The site on this bacterial NUDIX hydrolase posed a problem of mixed chemistry. Nonpolar side chains lay among acidic and basic ones along a helix and its neighboring loops, so a binder had to cover hydrophobic surface while accommodating the charges around it. The binder was a nanobody, numbered here sequentially along its chain. None of the designs was made or assayed, and all structures and binding effects are predictions.

Target sequence: MVRPSSTIGRPPMLRKLPMRVIATYWRYTRGATLGAQGVVIDEAGRVLLVRHGYRPGWHFPGGGIEWRETAETALTRELFEEAGVILKGPARLHGFFANFAAMPNDHVALFVASEWERPRVPKPNHEIAESRFFARDELPEGTVAPVKRRLAEILDGAPVDATW

Starting nanobody: QVQLVESGGGLVQAGGSLRLSCAASGFTFSNSNIHWYRQAPGKEREWVAAIFEGSGRKHYADSVKGRFTISRDNAKNTVYLQMNSLKPEDTAVYYCNVQVFRGGTFFNSYWGQGTQVTVSS

Modelled complex:
């Protein structure tokens, strides 16, 4: 018995696959991780940075966008949880960056806060050792390179990069 | 239009309990972060508790931790603040505040009218 090689019509299930089946396949084969970070600058021009208890360096406050969470919701949650910052107005999206050197298929959305309050400074815990404002010309030892790159873009008009 | 209505305040003796409610209309809590604030006479408004969308994570000011519990009932579009072991220092007008996001870049912060809590010694 002879079968035509590649000219057989597609099986009915391929023509009629439910979107939920297709979406499950994409989730498994096209997964990405997303983060949201925030730039908070006070009236004196000082930049809010956080230091984690478990990893080196000073970073912008932020973290992973959780399952079914919007990027803006993640930003507000992470600013509050890591640094005690409550947004009081919209945050501008500065850029969306590939972070592949740190993790496979990771992306970071960086926002700039405009109106905010800090009703409390979070106490040190297992995740956050410290959150503090630093003068831009006095950034602490161990400030990670992406912080410096993003500040140059935001404050000095450097061209916005595609990578973190 | 977003409206928030606080209720459940009143007069209670020290050591007692009250349950505050914040009912919302004009939106659903499913993409919102809710805070409770309070303001005692002659003092600045102070943050009390928060509950975040999605995770359900809860946070409390040190002065109320262990005594107050924030919770959310999305079916009733209502947030609660259960206040136990009340102290005279808890006397204040309590306000519900909600942060609402629309279209990714639009942000609004809304306040209720407040509900009075008075704790007698």
């Amino acid at each position: 018995m002879v079968r035509p090689s590649s000219t057989i019509g597609r099986p009915p299930m391929l023509r009629k696959l439910p979107m939920r089946v297709i979406a499950t396949y994409w989730r498994y084969t096209r997964g990405a991780t997303l983060g949201a970070q925030g730039v908070v600058i006070d009236e004196a021009g000082r930049v809010l940075l956080v230091r984690h208890g478990y990893r080196p360096g000073w970073h912008f406050p932020g973290g992973g966008i959780e399952w079914r969470e919007t990027a803006e919701t993640a930003l507000t949650r992470e600013l509050f949880e890591e640094a005690g910052v409550i947004l009081k107005g919209p945050a501008r999206l500065h850029g969306f960056f590939a972070n592949f050197a740190a993790m496979p298929n990771d992306h970071v959305a960086l926002f700039v806060a405009s109106e905010w309050e800090r009703p409390r400074v979070p106490k040190p815990n297992h995740e956050i050792a410290e959150s503090r404002f630093f003068a831009r010309d006095e950034l602490p030892e161990g400030t990670v390179a992406p912080v410096k790159r993003r500040l140059a873009e935001i404050l000095d008009g450097a061209p916005v990069d595609a990578t973190w | 239009q977003v409206q928030l209505v606080e209720s459940g305040g009143g007069l209670v003796q020290a050591g007692g309990s009250l349950r505050l409610s914040c009912a919302a209309s004009g939106f659903t809590f499913s993409n919102s972060n809710i805070h409770w604030y309070r303001q005692a006479p002659g003092k600045e408004r102070e943050w009390v508790a928060a509950i975040f969308e999605g995770s359900g994570r809860k946070h409390y000011a040190d002065s109320v931790k262990g005594r107050f519990t924030i919770s959310r009932d999305n079916a009733k579009n209502t947030v609660y603040l259960q206040m136990n072991s009340l102290k005279p220092e808890d006397t204040a007008v309590y306000y519900c505040n909600v942060q609402v996001f629309r279209g990714g870049t639009f942000f609004n912060s809304y306040w209720g009218q407040g509900t009075q809590v008075t704790v007698s010694s």

In the starting model, the binder's Trp47, Phe52 and His59 surrounded target Phe80, and its Arg57 and Asp62 formed salt bridges. Its CDR3 lay against the target helix and the loop from Leu87 to Pro90. Each new design was made from the best design so far and compared with it.

Asn33Arg, in CDR1, was disfavored by the calculation. Asn33 had only grazed target Thr76, and the variant gave no reliable pose. A long cation may have fitted poorly so near target Arg77.

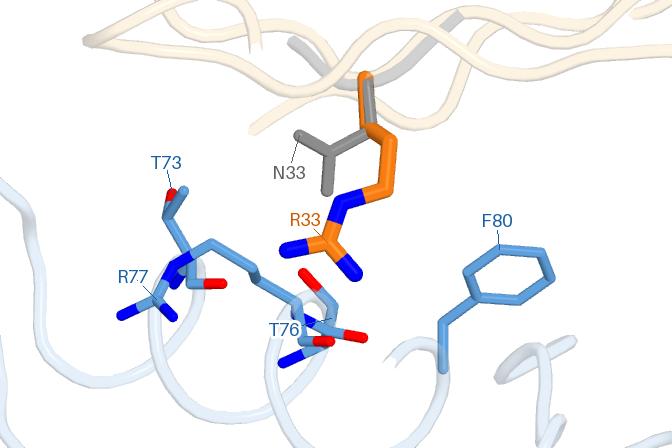
Asn33Arg overlaid on the earlier pose, with the old side chain gray, the new one orange, and target Thr73, Thr76, Arg77 and Phe80 blue. Throughout, dashed lines are the polar contacts of just the one model drawn; the description keeps to bonds found in a majority of the models.

Asn33Asp was strongly disfavored, and its binding mode was also uncertain. Because aspartate is about the size of asparagine and both charges fared poorly, the position appeared to prefer a neutral side chain.

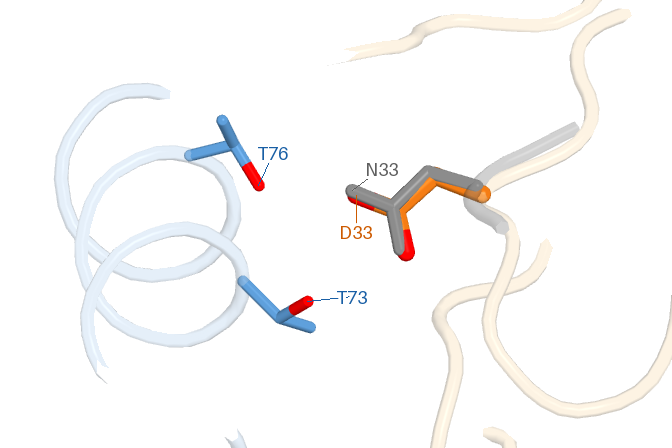
Asn33Asp overlaid on the earlier pose, beside target Thr73 and Thr76.

The calculation disfavored Arg57Asp, in CDR2. Arg57 had formed salt bridges with target Glu66 and Glu81, despite lying against the like-charged Arg77. The variant could not be placed with confidence, but the charge reversal probably turned attraction to the glutamates into repulsion.

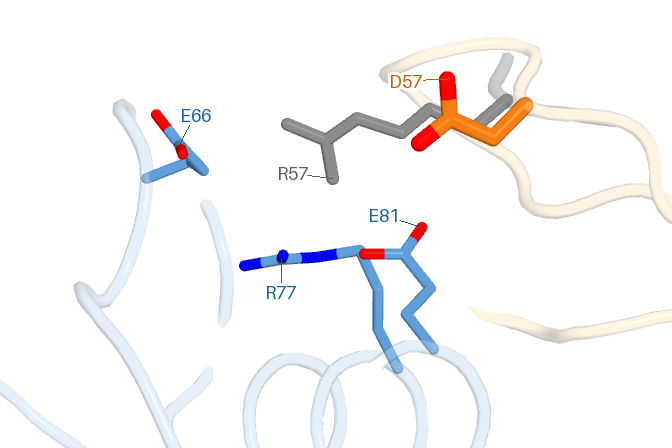
Arg57Asp with target Glu66, Arg77 and Glu81.

Asn31Ile + Glu53Pro + Gly104Lys, one edit in each CDR, was disfavored. Asn31 had made no lasting contact, while Glu53 and Gly104 had brushed target Thr73 and Glu72, respectively. Adding proline or removing glycine could have distorted a loop, but the pose was unresolved and no single edit could be blamed.

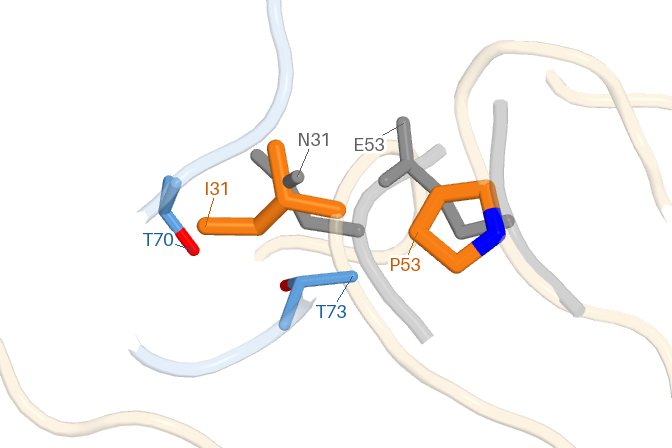
Asn31Ile and Glu53Pro with target Thr70 and Thr73.

Phe106Leu, in CDR3, was strongly favored and was carried forward. Phenylalanine had found no stable contact, whereas leucine nestled against target Glu72, Leu87 and Gly89. The smaller, branched side chain apparently fitted between helix and loop where the ring had not. Binder Phe101 also gained contact with target Thr73, and Phe107 lost contact with target Leu87.

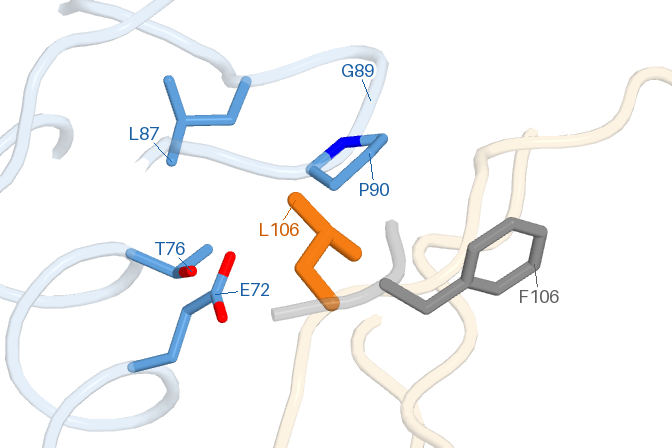
Phe106Leu, with the old binder overlaid on the new pose, among target Glu72, Thr76, Leu87, Gly89 and Pro90.

Gln99Leu, also in CDR3, was strongly disfavored. The glutamine had hydrogen-bonded to the backbone of target Leu87. No dependable pose emerged for leucine, whose side chain cannot make that bond and may have left a polar backbone group without a partner.

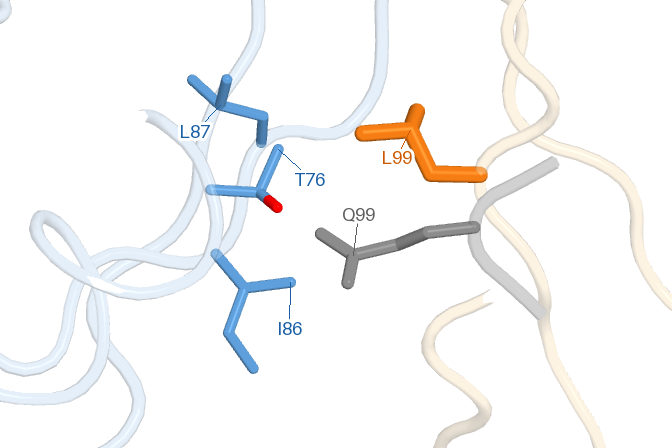
Gln99Leu with target Thr76, Ile86 and Leu87.

The calculation was essentially indifferent to Phe52Tyr + Glu53Tyr + Arg57Tyr, and these CDR2 edits were not kept. Tyr52 retained the contacts with target Arg77 and Phe80 and added Thr76, Tyr53 lay against target Thr73 as the glutamate had, and binder Ala50 reached Phe80. Tyr57 lost both salt bridges and only skimmed target Glu81. Added packing and relief of the repulsion with Arg77 may have offset that loss.

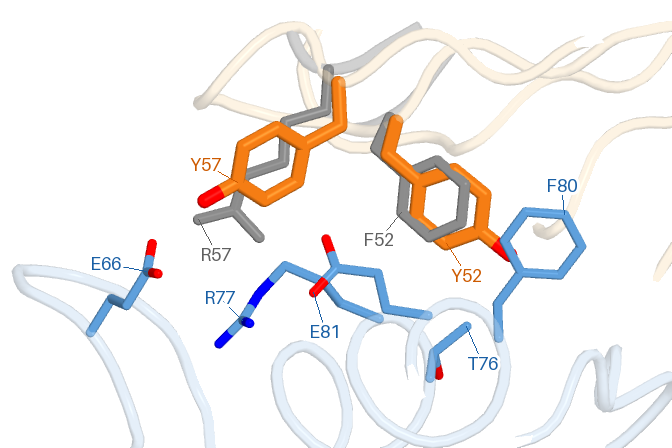
Phe52Tyr and Arg57Tyr with target Glu66, Thr76, Arg77, Phe80 and Glu81.

Phe107Val, in CDR3, was favored and joined Leu106 in the best design so far. Both side chains made only glancing contact with target Pro90, so the contacts did not explain the gain.

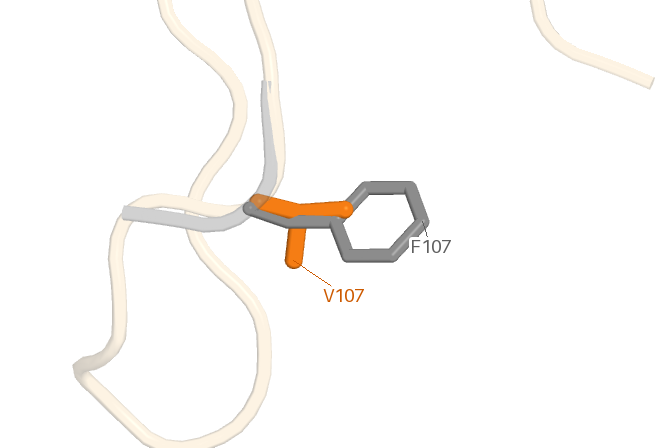
Phe107Val, with no target residue near enough to be drawn.

The CDR3 combination Phe101Met + Gly104Thr + Leu106Ala was strongly disfavored. Met101 only brushed target Thr73 and Thr76, where the ring had packed, and Thr104 lost the glycine's backbone hydrogen bond to target Thr70. Ala106 traded the leucine's packing for a faint contact with target Pro90. Binder Ser109 also lost its hydrogen bonds to the backbone of target Lys88. New bonds from binder Asn33 and Glu53 to the helix threonines apparently could not compensate for a loosened CDR3, although the individual effects were not separable.

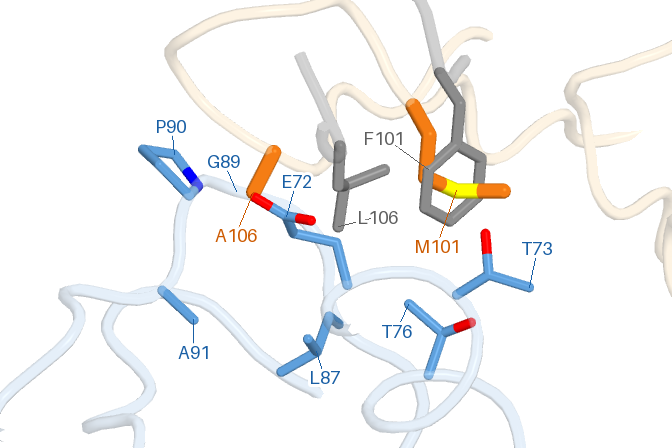
Leu106Ala and Phe101Met with target Glu72, Thr73, Thr76, Leu87, Gly89 and Pro90.

Val107Leu made no appreciable difference, and valine was retained. Leucine met target Pro90 just as lightly, suggesting that either aliphatic side chain suited this peripheral position.

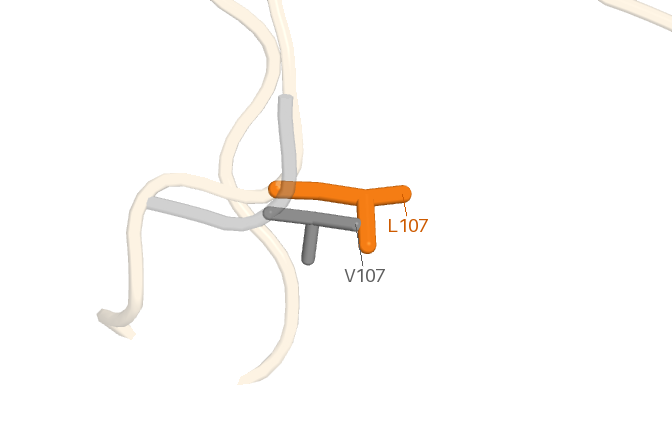
Val107Leu, with no target residue within drawing distance.

The calculation strongly disfavored Leu106Lys. Leucine had rested against target Glu72, Leu87 and Gly89, whereas the lysine variant had no trustworthy pose. Although Glu72 offered an opposite charge, the spot seemed to call for compact nonpolar packing.

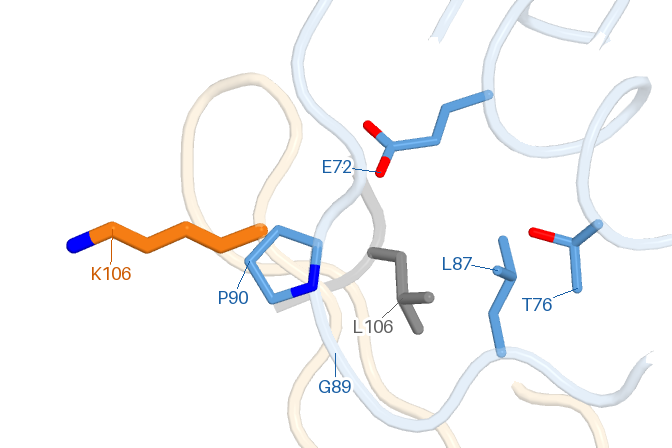
Leu106Lys overlaid on the earlier pose, among target Glu72, Thr76, Leu87, Gly89 and Pro90.

Thr105Ser, in CDR3, left the prediction about level and was not adopted. Both residues grazed target Glu72, so the threonine methyl group probably contributed little.

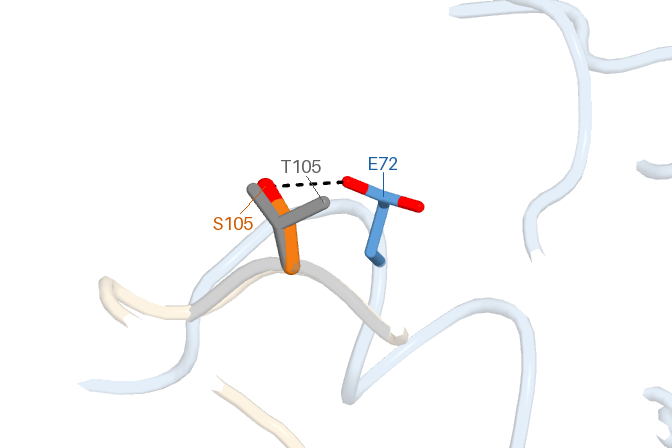
Thr105Ser beside target Glu72.

Gln99Arg was strongly disfavored. It removed the amide that bonded to the backbone of target Leu87, and the resulting pose was uncertain. Arginine can also donate hydrogen bonds, but its length and charge were probably hard to accommodate here.

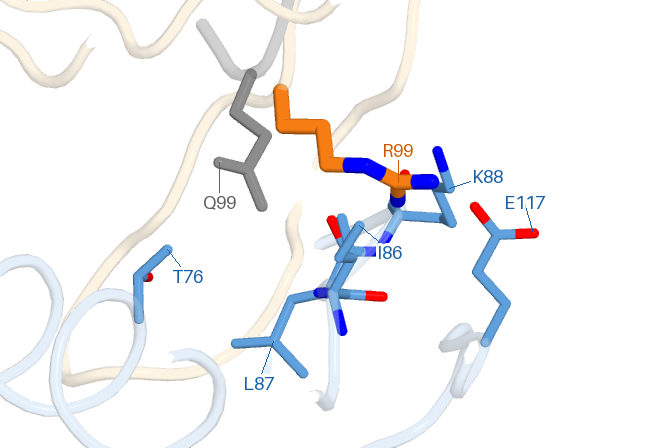
Gln99Arg overlaid on the earlier pose, with target Thr76, Ile86, Leu87, Lys88 and Glu117.

Glu53Ser + Lys58Gln + Asn108Gly was favored by the calculation, and all three edits were kept. In CDR2, Ser53 gave up a slight contact with target Thr73, and position 58 made no persistent contact before or after. In CDR3, Gly108 skimmed target Lys88 and Gly89 as asparagine had, while the Ser109 side chain lost its hydrogen bond to the Lys88 backbone. These contacts did not account for the improvement, and no edit could be credited alone.

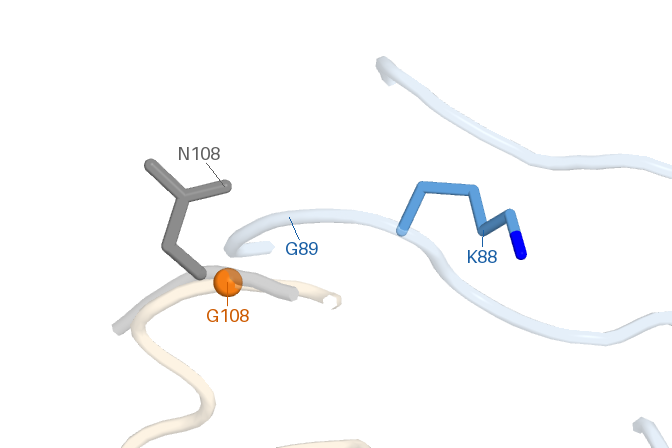
Asn108Gly beside target Lys88 and Gly89.

Gly108Tyr was strongly disfavored. Tyrosine kept a marginal contact with target Lys88 and lost that with Gly89, too small a change to explain the result. CDR3 may have needed a small or flexible residue where it passed the target loop.

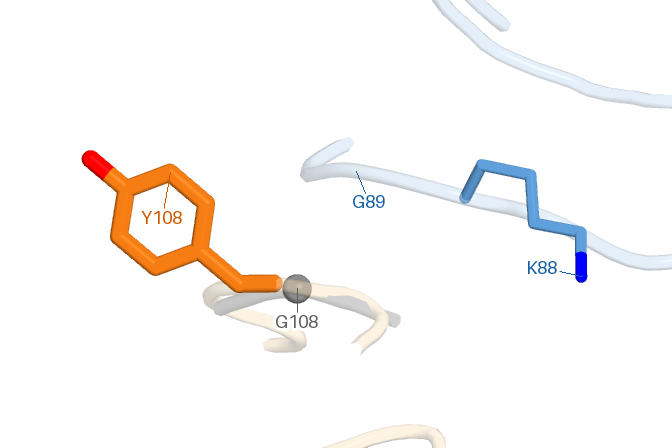
Gly108Tyr beside target Lys88 and Gly89.

The calculation strongly disfavored His59Tyr + Gln99Ser + Gly104Leu. In CDR2, Tyr59 preserved the packing against target Phe80 and Glu81 and added a hydrogen bond to the latter, and in CDR3 Ser99 still bonded to the backbone of target Leu87. Leu104 exchanged the backbone bond to target Thr70 for contact with Glu72, while binder Leu106 lost Glu72 and binder Phe101 lost target Thr73. Leu104 may have displaced its neighbors, but that edit was not examined alone.

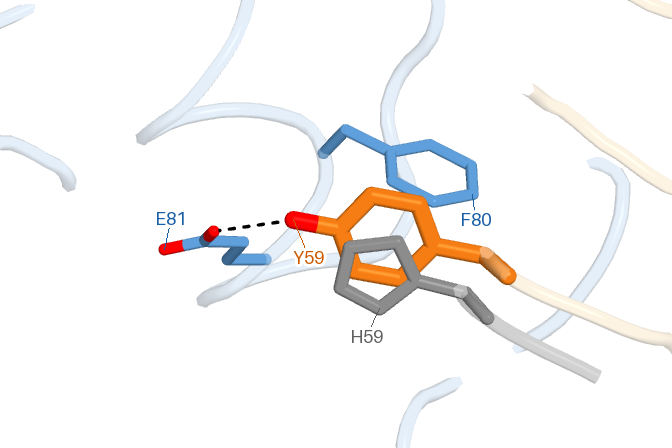
His59Tyr with target Phe80 and Glu81.

The best design overall carried Glu53Ser + Lys58Gln + Phe106Leu + Phe107Val + Asn108Gly. It was strongly favored over the starting nanobody, and its interface was predicted with confidence.

Final sequence: QVQLVESGGGLVQAGGSLRLSCAASGFTFSNSNIHWYRQAPGKEREWVAAIFSGSGRQHYADSVKGRFTISRDNAKNTVYLQMNSLKPEDTAVYYCNVQVFRGGTLVGSYWGQGTQVTVSS

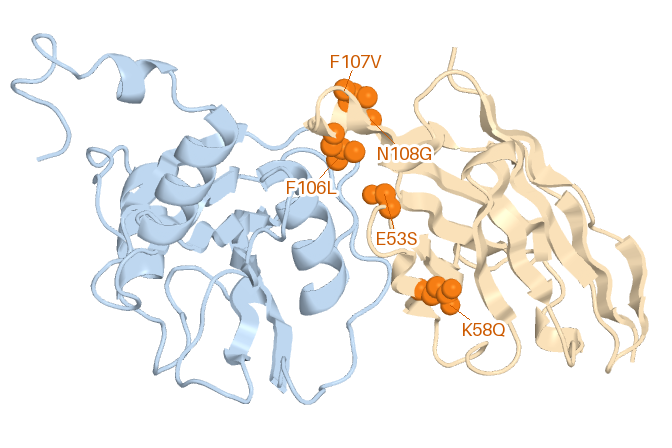
The final complex, with the target pale blue, the binder pale orange and the side chains that differ from the start as orange spheres.

Overall, the predictions favored a binder that covered target Phe80 with the rings of His35, Trp47, Phe52 and His59 and matched the surrounding polar groups. Binder Arg57 paired with target Glu66 and Glu81, framework Tyr37 and Arg45 with target Glu117, and framework Asp62 with target Lys123. In CDR3, the clearest preferences were for a medium-sized aliphatic residue, leucine, at 106 and a neutral hydrogen-bonding one, glutamine, at 99. Binder Phe101 against the helix and backbone bonds from Gly104 and Ser109 completed the modelled interface, although none was probed singly. Position 107 did best with valine or leucine, and 105 accepted threonine or serine. The predictions argued against charge at 33, an acid at 57, leucine or arginine at 99, phenylalanine or lysine at 106 and a bulky ring at 108, and, less certainly, against replacing Gly104.